# Fitting a minibinder to a helical face of a PsrA-like protein

The site posed a problem of mixed chemistry. Its helices presented aromatic, aliphatic and sulfur-containing side chains alongside amides and charged groups, so a binder had to cover greasy surface without stranding polar atoms away from water. The target was the PsrA tetracyclin repressor-like C-terminal domain-containing protein from Novosphingobium sp., possibly a single domain of it, and the binder was a 92-residue helical miniprotein. Binding was never measured; all structures and outcomes here were computed.

Target sequence: MLDRADRTVERWIGAMMECCPAFTREDAIWAFSFMIGAIYSWQLIDHRYDRMIGAKSSQTMDRVNADIVEFCCSGIHAMAALRTPRA

Starting binder: MNKKKARYLVVYYFLETILAMIEEHLIPDDEERKFNEVAAAIEVALEEMPDEVPEEIKEAYEEALENRDLEGLIAVLEQLIAIAKKQMEEEN

Predicted structure:
Amino acid sequence: MLDRADRTVERWIGAMMECCPAFTREDAIWAFSFMIGAIYSWQLIDHRYDRMIGAKSSQTMDRVNADIVEFCCSGIHAMAALRTPRA
Amino acid sequence: MNKKKARYLVVYYFLETILAMIEEHLIPDDEERKFNEVAAAIEVALEEMPDEVPEEIKEAYEEALENRDLEGLIAVLEQLIAIAKKQMEEEN
Repeated sequence: MLDRADRTVERWIGAMMECCPAFTREDAIWAFSFMIGAIYSWQLIDHRYDRMIGAKSSQTMDRVNADIVEFCCSGIHAMAALRTPRA
Repeated sequence: MNKKKARYLVVYYFLETILAMIEEHLIPDDEERKFNEVAAAIEVALEEMPDEVPEEIKEAYEEALENRDLEGLIAVLEQLIAIAKKQMEEEN
């Protein structure tokens, strides 16, 4: 049963809207969708990245994680800026 | 936009997702792989919340690393999730 996961997602959507008052609920849902994509993509296809890089990249895990966090924060900021009226 | 609150939200969600993926067996079922993934997630929290994490948690992390104790690392991760959640909720 996925009831707990649904309630957790609702908390995250609410927190996103508190962070970004210019977001509609739909905007917040998409922002989370993009975050999910970034986090899961890295975790589910990491062997593919070694081929693309041309070398094993296991020693860059901490840097990739830091980049994912920064990417998500910057993306949310950009989405909020696009929805904020200009003076 | 509350940038600091949003950053804690991203950190909180990132940590929760890693733990959930391990619990749901979405990461390959390899103890070394799980150990490295949990350790890397903990490093995110320590970098993002350096002053918010008590020294005793940092010490528990170092001990779990030295002993290669996956259960110890998971316990540390759970504590860091709670800290990230608290920071996100209190930030206004």

At each step, a script mutated the best design so far, called the reference, and the variant was compared with it. The starting binder was the first reference.

## Step 1: Leucine in place of Glu48

With leucine in place of Glu48, the variant was predicted to perform far worse than the reference. This glutamate in the binder's second helix had only grazed target Val69, yet no reliable bound arrangement emerged without it. So faint a contact did not explain the loss, and Glu48 stayed.

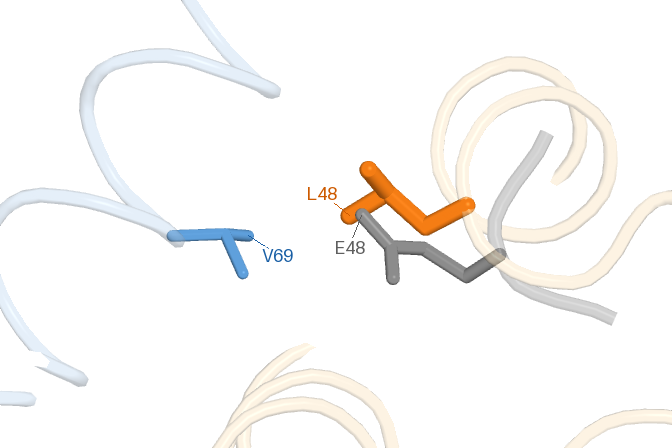
Leucine in place of Glu48 near target Val69, with the old side chain gray, the new one orange and target residues blue. In every panel, a dashed line is a polar contact in that particular model; the discussion ignores those that don't recur across predictions.

## Step 2: Leucine in place of Tyr13 and Ile18

Predicted binding worsened with leucine in place of both Tyr13 and Ile18. From the binder's first helix, Tyr13 had spanned target Trp12, Phe32, Met35, Ile36 and Ile39; leucine reached only Trp12 and Met35. Binder position 18 also drew away from target Gln43. Thinner coverage of the hydrophobic patch was a plausible cause, though the mutations were not tested separately. Neither was kept.

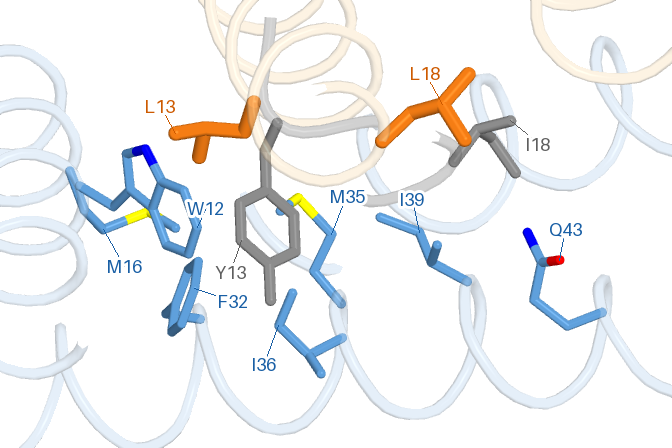
Leucine in place of Tyr13 and Ile18, with target Trp12, Phe32, Met35, Ile36, Ile39 and Gln43.

## Step 3: Isoleucine in place of Met1

The computation for isoleucine in place of Met1 gave far weaker binding. The binder's N-terminal methionine had rested against target Cys20, Ile76, His77 and Ala80, whereas isoleucine met only Cys19 and His77. The backbone hydrogen bond from binder Asn2 to target Cys19 disappeared, as did the salt bridge from binder Lys5 to target Glu18. The shorter, branched side chain seemed to unseat the whole terminus, and Met1 was retained.

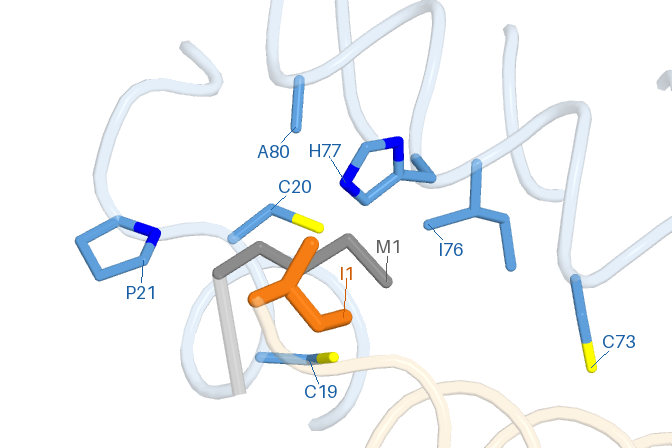
Isoleucine in place of Met1, among target Cys19, Cys20, Ile76, His77 and Ala80.

## Step 4: Tyrosine in place of Glu37

The variant with tyrosine in place of Glu37 performed about on par with the reference in the model. Glu37, in the binder's second helix, had hydrogen-bonded to target Gln43 and touched Met61. Tyrosine lay against both and bonded to the Gln43 backbone. One polar contact apparently substituted for another, and the reference stood.

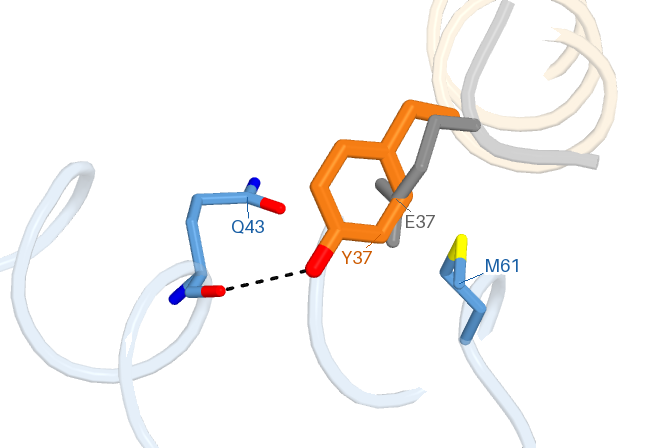
Tyrosine in place of Glu37, beside target Gln43 and Met61.

## Step 5: Valine in place of Asn2

Modelled binding worsened greatly with valine in place of Asn2. In the binder's opening loop, Asn2 had made a backbone-to-backbone hydrogen bond with target Cys19; the variant could not be placed with confidence. Valine has the same backbone groups, so the cause may have been conformational, since asparagine often caps the start of a helix. The mutation was dropped.

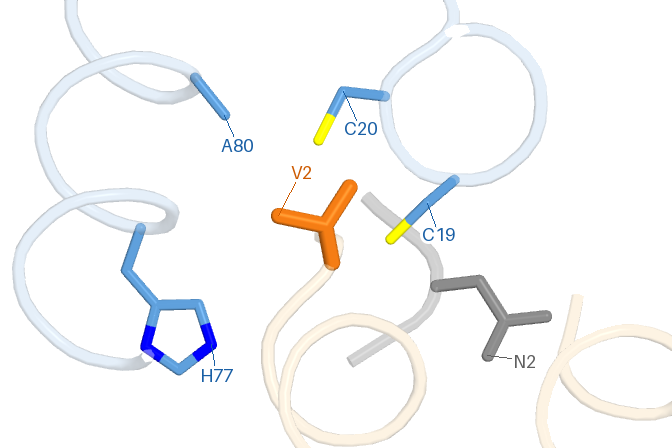
Valine in place of Asn2, near target Cys19, Cys20, His77 and Ala80.

## Step 6: Tyrosine in place of Lys5

Far weaker binding was computed for tyrosine in place of Lys5. Early in the binder's first helix, lysine had leaned on target Cys19 while pairing its charge with Glu18. A rigid, neutral ring could not reproduce that pairing, which may be why no dependable complex was obtained. Lys5 remained.

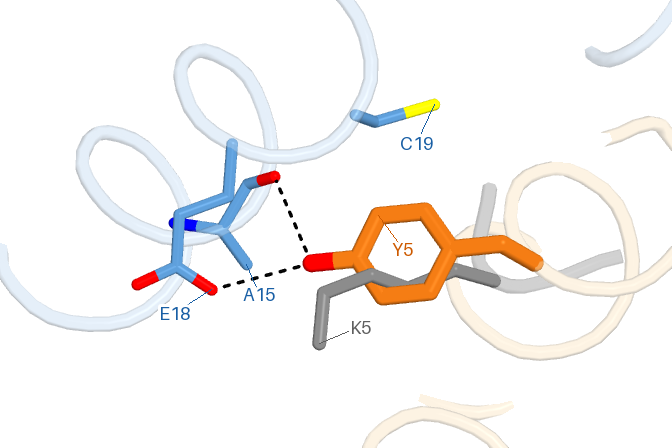
Tyrosine in place of Lys5, with target Ala15, Glu18 and Cys19.

## Step 7: Methionine in place of Asn2 and Ala6

With methionine in place of both Asn2 and Ala6, predicted performance fell far below the reference. Both original binder residues had met target Cys19, Asn2 through its backbone and Ala6 through close packing. The variant's placement was uncertain. Crowding at position 6 was possible, but so was the loss of asparagine alone, given the valine result. Both mutations were discarded.

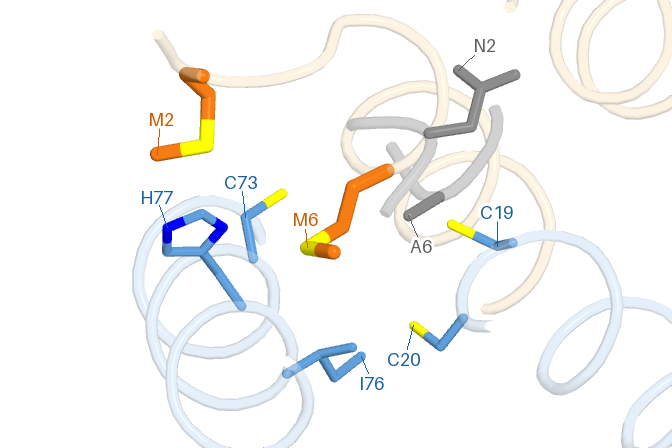
Methionine in place of Asn2 and Ala6, near target Cys19, Cys20, Cys73, Ile76 and His77.

## Step 8: Asparagine in place of Glu37

Predicted binding improved with asparagine in place of Glu37. The shorter amide still touched target Met61 but gave up the hydrogen bond to Gln43, so the contacts did not account for the gain. Removing the charge was unlikely to be the whole reason, because neutral tyrosine had made little difference; a compact polar group may simply have fitted better. This variant became the reference.

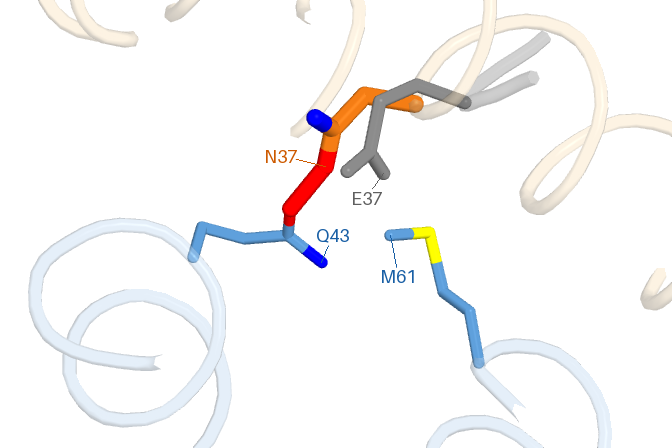
Asparagine in place of Glu37, beside target Gln43 and Met61.

## Step 9: Proline in place of Glu43

Tighter binding was computed for proline in place of Glu43. This glutamate in the binder's second helix had sat close to target Asp62, another negative charge. Proline kept the contact without the repulsion, a likely source of the gain, although it could also have bent the helix. Elsewhere, binder Leu9 reached target Trp12 and binder Phe14 left target Ile68. Pro43 joined Asn37 in the reference.

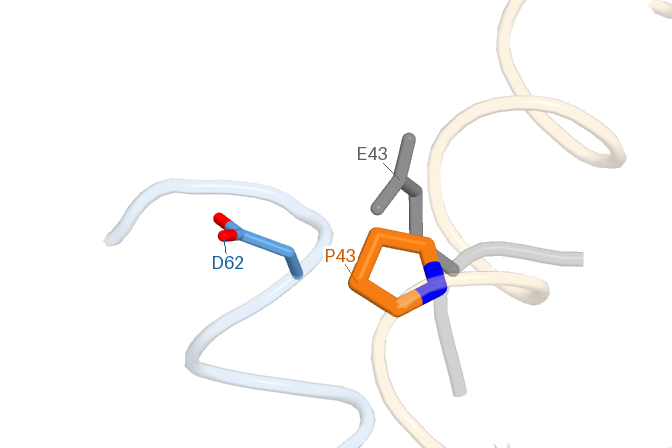
Proline in place of Glu43, next to target Asp62.

## Step 10: Lysine in place of Asn37, phenylalanine in place of Ala40

The variant with lysine in place of Asn37 and phenylalanine in place of Ala40 was predicted to perform worse than the reference. Asn37 had by then only brushed target Gln43 and Met61; lysine bonded to the Gln43 backbone and paired with Asp46. Phenylalanine kept alanine's contacts with target Met61 and Asn65 and added Asp62. However, binder Leu9 lost target Phe32, and binder Met21 lost target Tyr40. Extra bulk on the second helix may have displaced the first, and the pair was rejected.

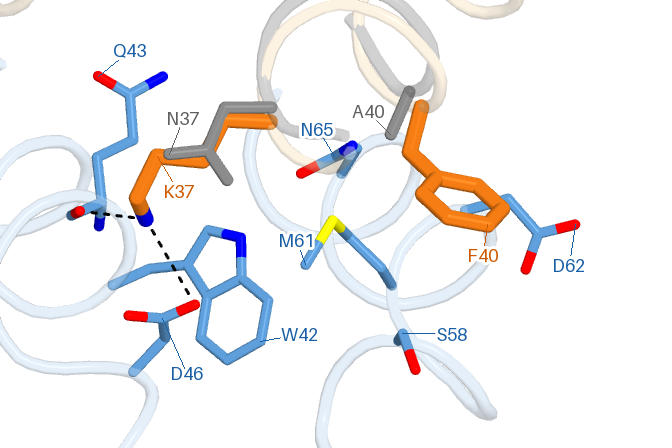
Lysine in place of Asn37 and phenylalanine in place of Ala40, with target Gln43, Asp46, Met61, Asp62 and Asn65.

## Step 11: Glutamate in place of Tyr12, lysine in place of Arg33

Modelled binding improved with glutamate in place of Tyr12 and lysine in place of Arg33. In the binder's first helix, glutamate preserved tyrosine's contact with target Trp12 and added a salt bridge to Arg11. In the second, lysine lost arginine's salt bridge and scarcely reached target Asp46. Binder Glu89 also paired with target Arg11, binder Lys85 settled against that arginine, and binder Val44 met target Val69. Charge pairing around Arg11 was a plausible explanation, but neither mutation was isolated. Both entered the reference.

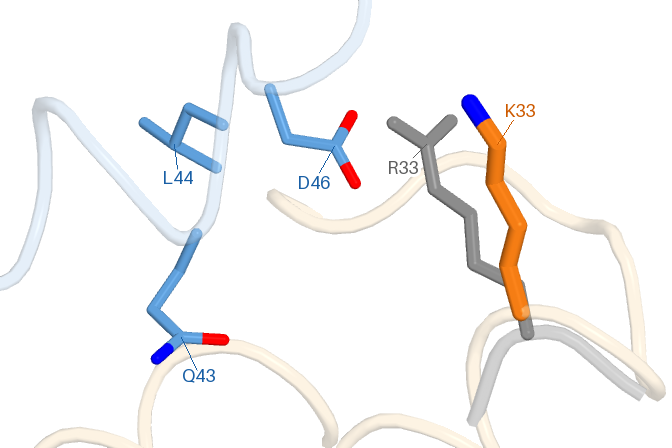
Lysine in place of Arg33, near target Gln43, Leu44 and Asp46.

## Step 12: Phenylalanine in place of Leu9, lysine in place of Ile18

Weaker binding was computed for phenylalanine in place of Leu9 together with lysine in place of Ile18. Binder Leu9 had nestled among target Trp12, Ala15, Met16, Cys19 and Phe32; the ring exchanged Phe32 for Met35. Lysine, like isoleucine, lay against target Gln43. These modest shifts did not reveal whether the larger ring or the new charge was responsible, and neither was kept.

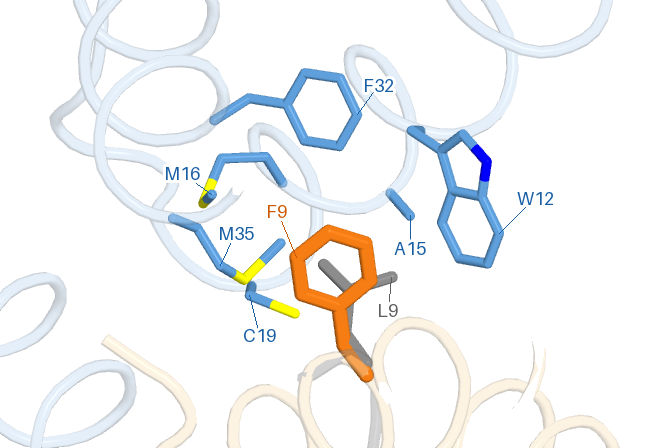
Phenylalanine in place of Leu9, among target Trp12, Ala15, Met16, Cys19, Phe32 and Met35.

## Step 13: Lysine in place of Glu89

With lysine in place of Glu89, the variant performed worse than the reference in the prediction. Glu89, in the binder's fourth helix, had formed a salt bridge with target Arg11, which lysine hardly touched. The reversal probably traded attraction for repulsion, and the glutamate stayed.

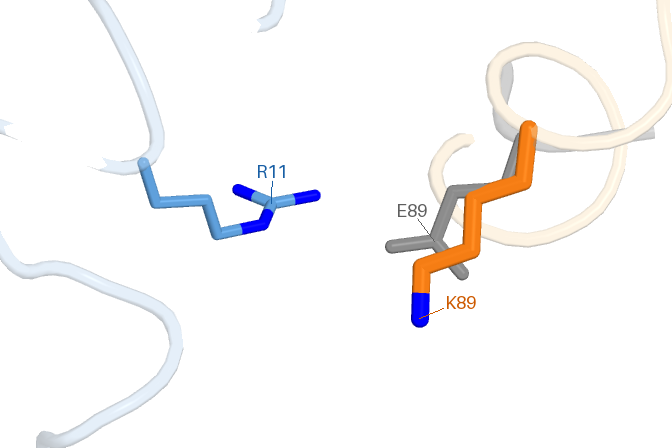
Lysine in place of Glu89, near target Arg11.

## Step 14: Tryptophan in place of Lys5 and Val11

Predicted binding worsened sharply with tryptophan in place of both Lys5 and Val11. In the binder's first helix, Lys5 had engaged target Glu18 and Cys19, while Val11 had only skimmed target Val69. No trustworthy complex resulted. Losing the lysine could have sufficed, as with tyrosine, so the effect at position 11 remained unknown. The reference was unchanged.

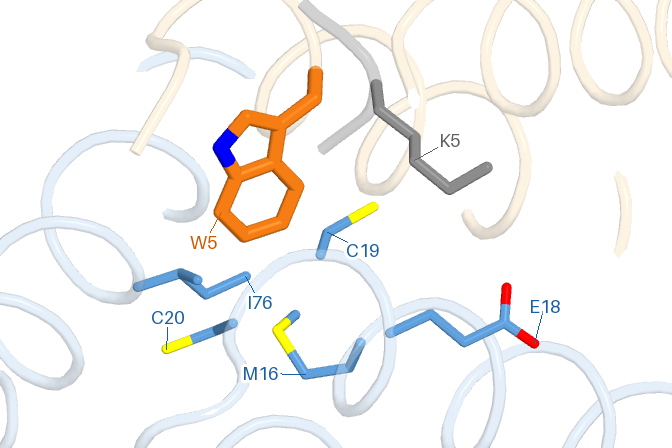
Tryptophan in place of Lys5, with target Met16, Glu18, Cys19, Cys20 and Ile76.

## Step 15: Phenylalanine in place of Glu16

Essentially unaltered binding was computed for phenylalanine in place of Glu16. Either side chain, on the binder's first helix, rested on target Trp12, while binder Val10 lost touch with target Cys72 in the variant. An aromatic partner for the tryptophan apparently offered no net advantage here, and Glu16 was retained.

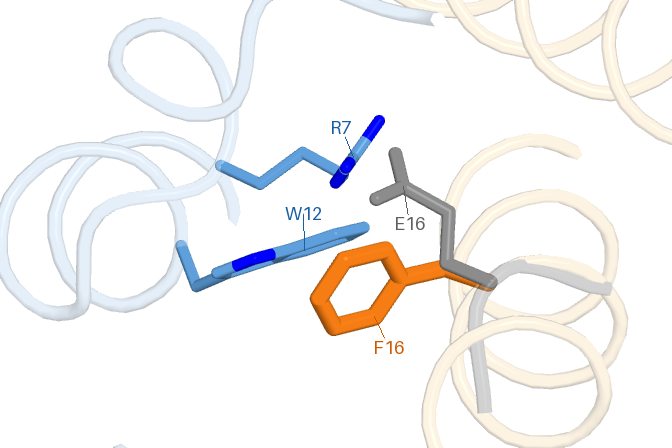
Phenylalanine in place of Glu16, beside target Arg7 and Trp12.

## Step 16: Methionine in place of Phe14

The variant with methionine in place of Phe14 was predicted to perform worse than the reference. From the binder's first helix, the ring had covered target Ile39, Asn65 and Val69; methionine exchanged Ile39 for Ile68. Binder Leu9 also lost target Cys19, and binder Val44 lost target Val69, though other contacts formed. A broad, rigid ring seemed to suit this space better than a flexible chain, and Phe14 stayed.

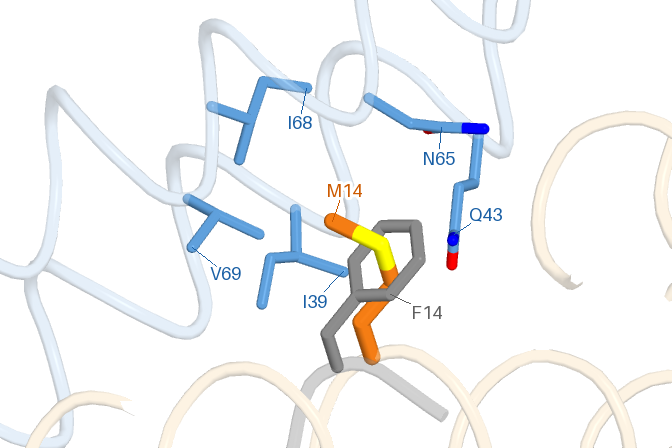
Methionine in place of Phe14, among target Ile39, Asn65, Ile68 and Val69.

## Step 17: Tryptophan in place of Glu89

Modelled binding worsened greatly with tryptophan in place of Glu89. The indole spread over target Arg11, Trp12 and Ala15, but the salt bridge to Arg11 was gone. Binder Lys85 also left that arginine, and binder Glu48 came near the like charge of target Glu70. Together with the lysine result, this suggested that position 89 needed negative charge more than contact area. The mutation was not kept.

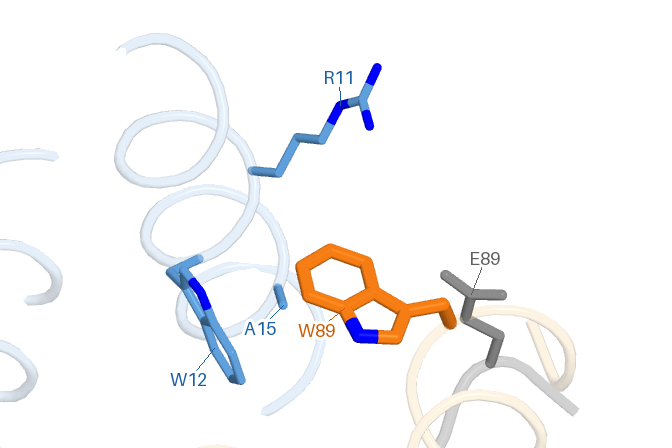
Tryptophan in place of Glu89, with target Arg11, Trp12 and Ala15.

## The resulting design

The best design was the reference from step 11, carrying Glu12, Lys33, Asn37 and Pro43. It was predicted to bind far better than the starting binder, with a confidently modelled interface.

Final binder: MNKKKARYLVVEYFLETILAMIEEHLIPDDEEKKFNNVAAAIPVALEEMPDEVPEEIKEAYEEALENRDLEGLIAVLEQLIAIAKKQMEEEN

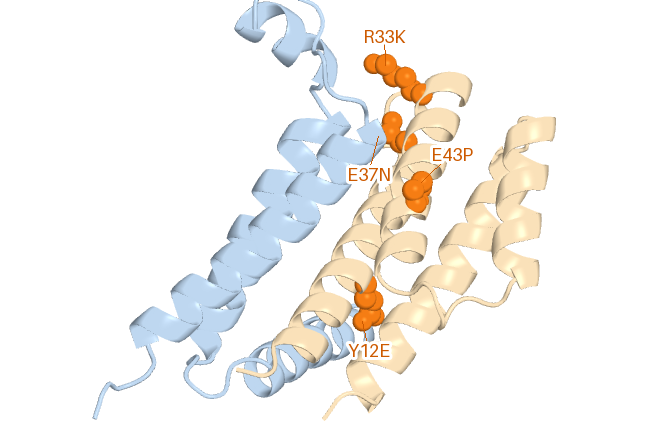
The final complex, with the target pale blue, the binder pale orange and side chains that differ from the start as orange spheres.

## What the predictions favored at this site

The binder's first helix carried most of the modelled interface. The predictions favored aromatic rings at binder positions 13 and 14, over the target's hydrophobic surface around Met35 and Ile39, flanked by aliphatic Leu9 and Val10. The evidence was direct for Phe14; Tyr13 and Leu9 were changed only in pairs, and Val10 never. Near target Cys19, they favored an intact binder N-terminus: a long, flexible Met1, Asn2, and a positive Lys5 facing target Glu18.

Around this core, the predictions favored matched charges, with binder Glu89, and probably Glu12, facing target Arg11, and no acid at binder position 43 beside target Asp62. A small neutral amide suited binder position 37, position 16 tolerated either glutamate or phenylalanine, and Glu48 was best left alone for reasons the contacts did not show. The changes to avoid were shrinking the central rings, disturbing the N-terminus, and replacing the charged partners of target Arg11 or Glu18 with bulky aromatics. Added contact alone did not reliably improve predicted binding.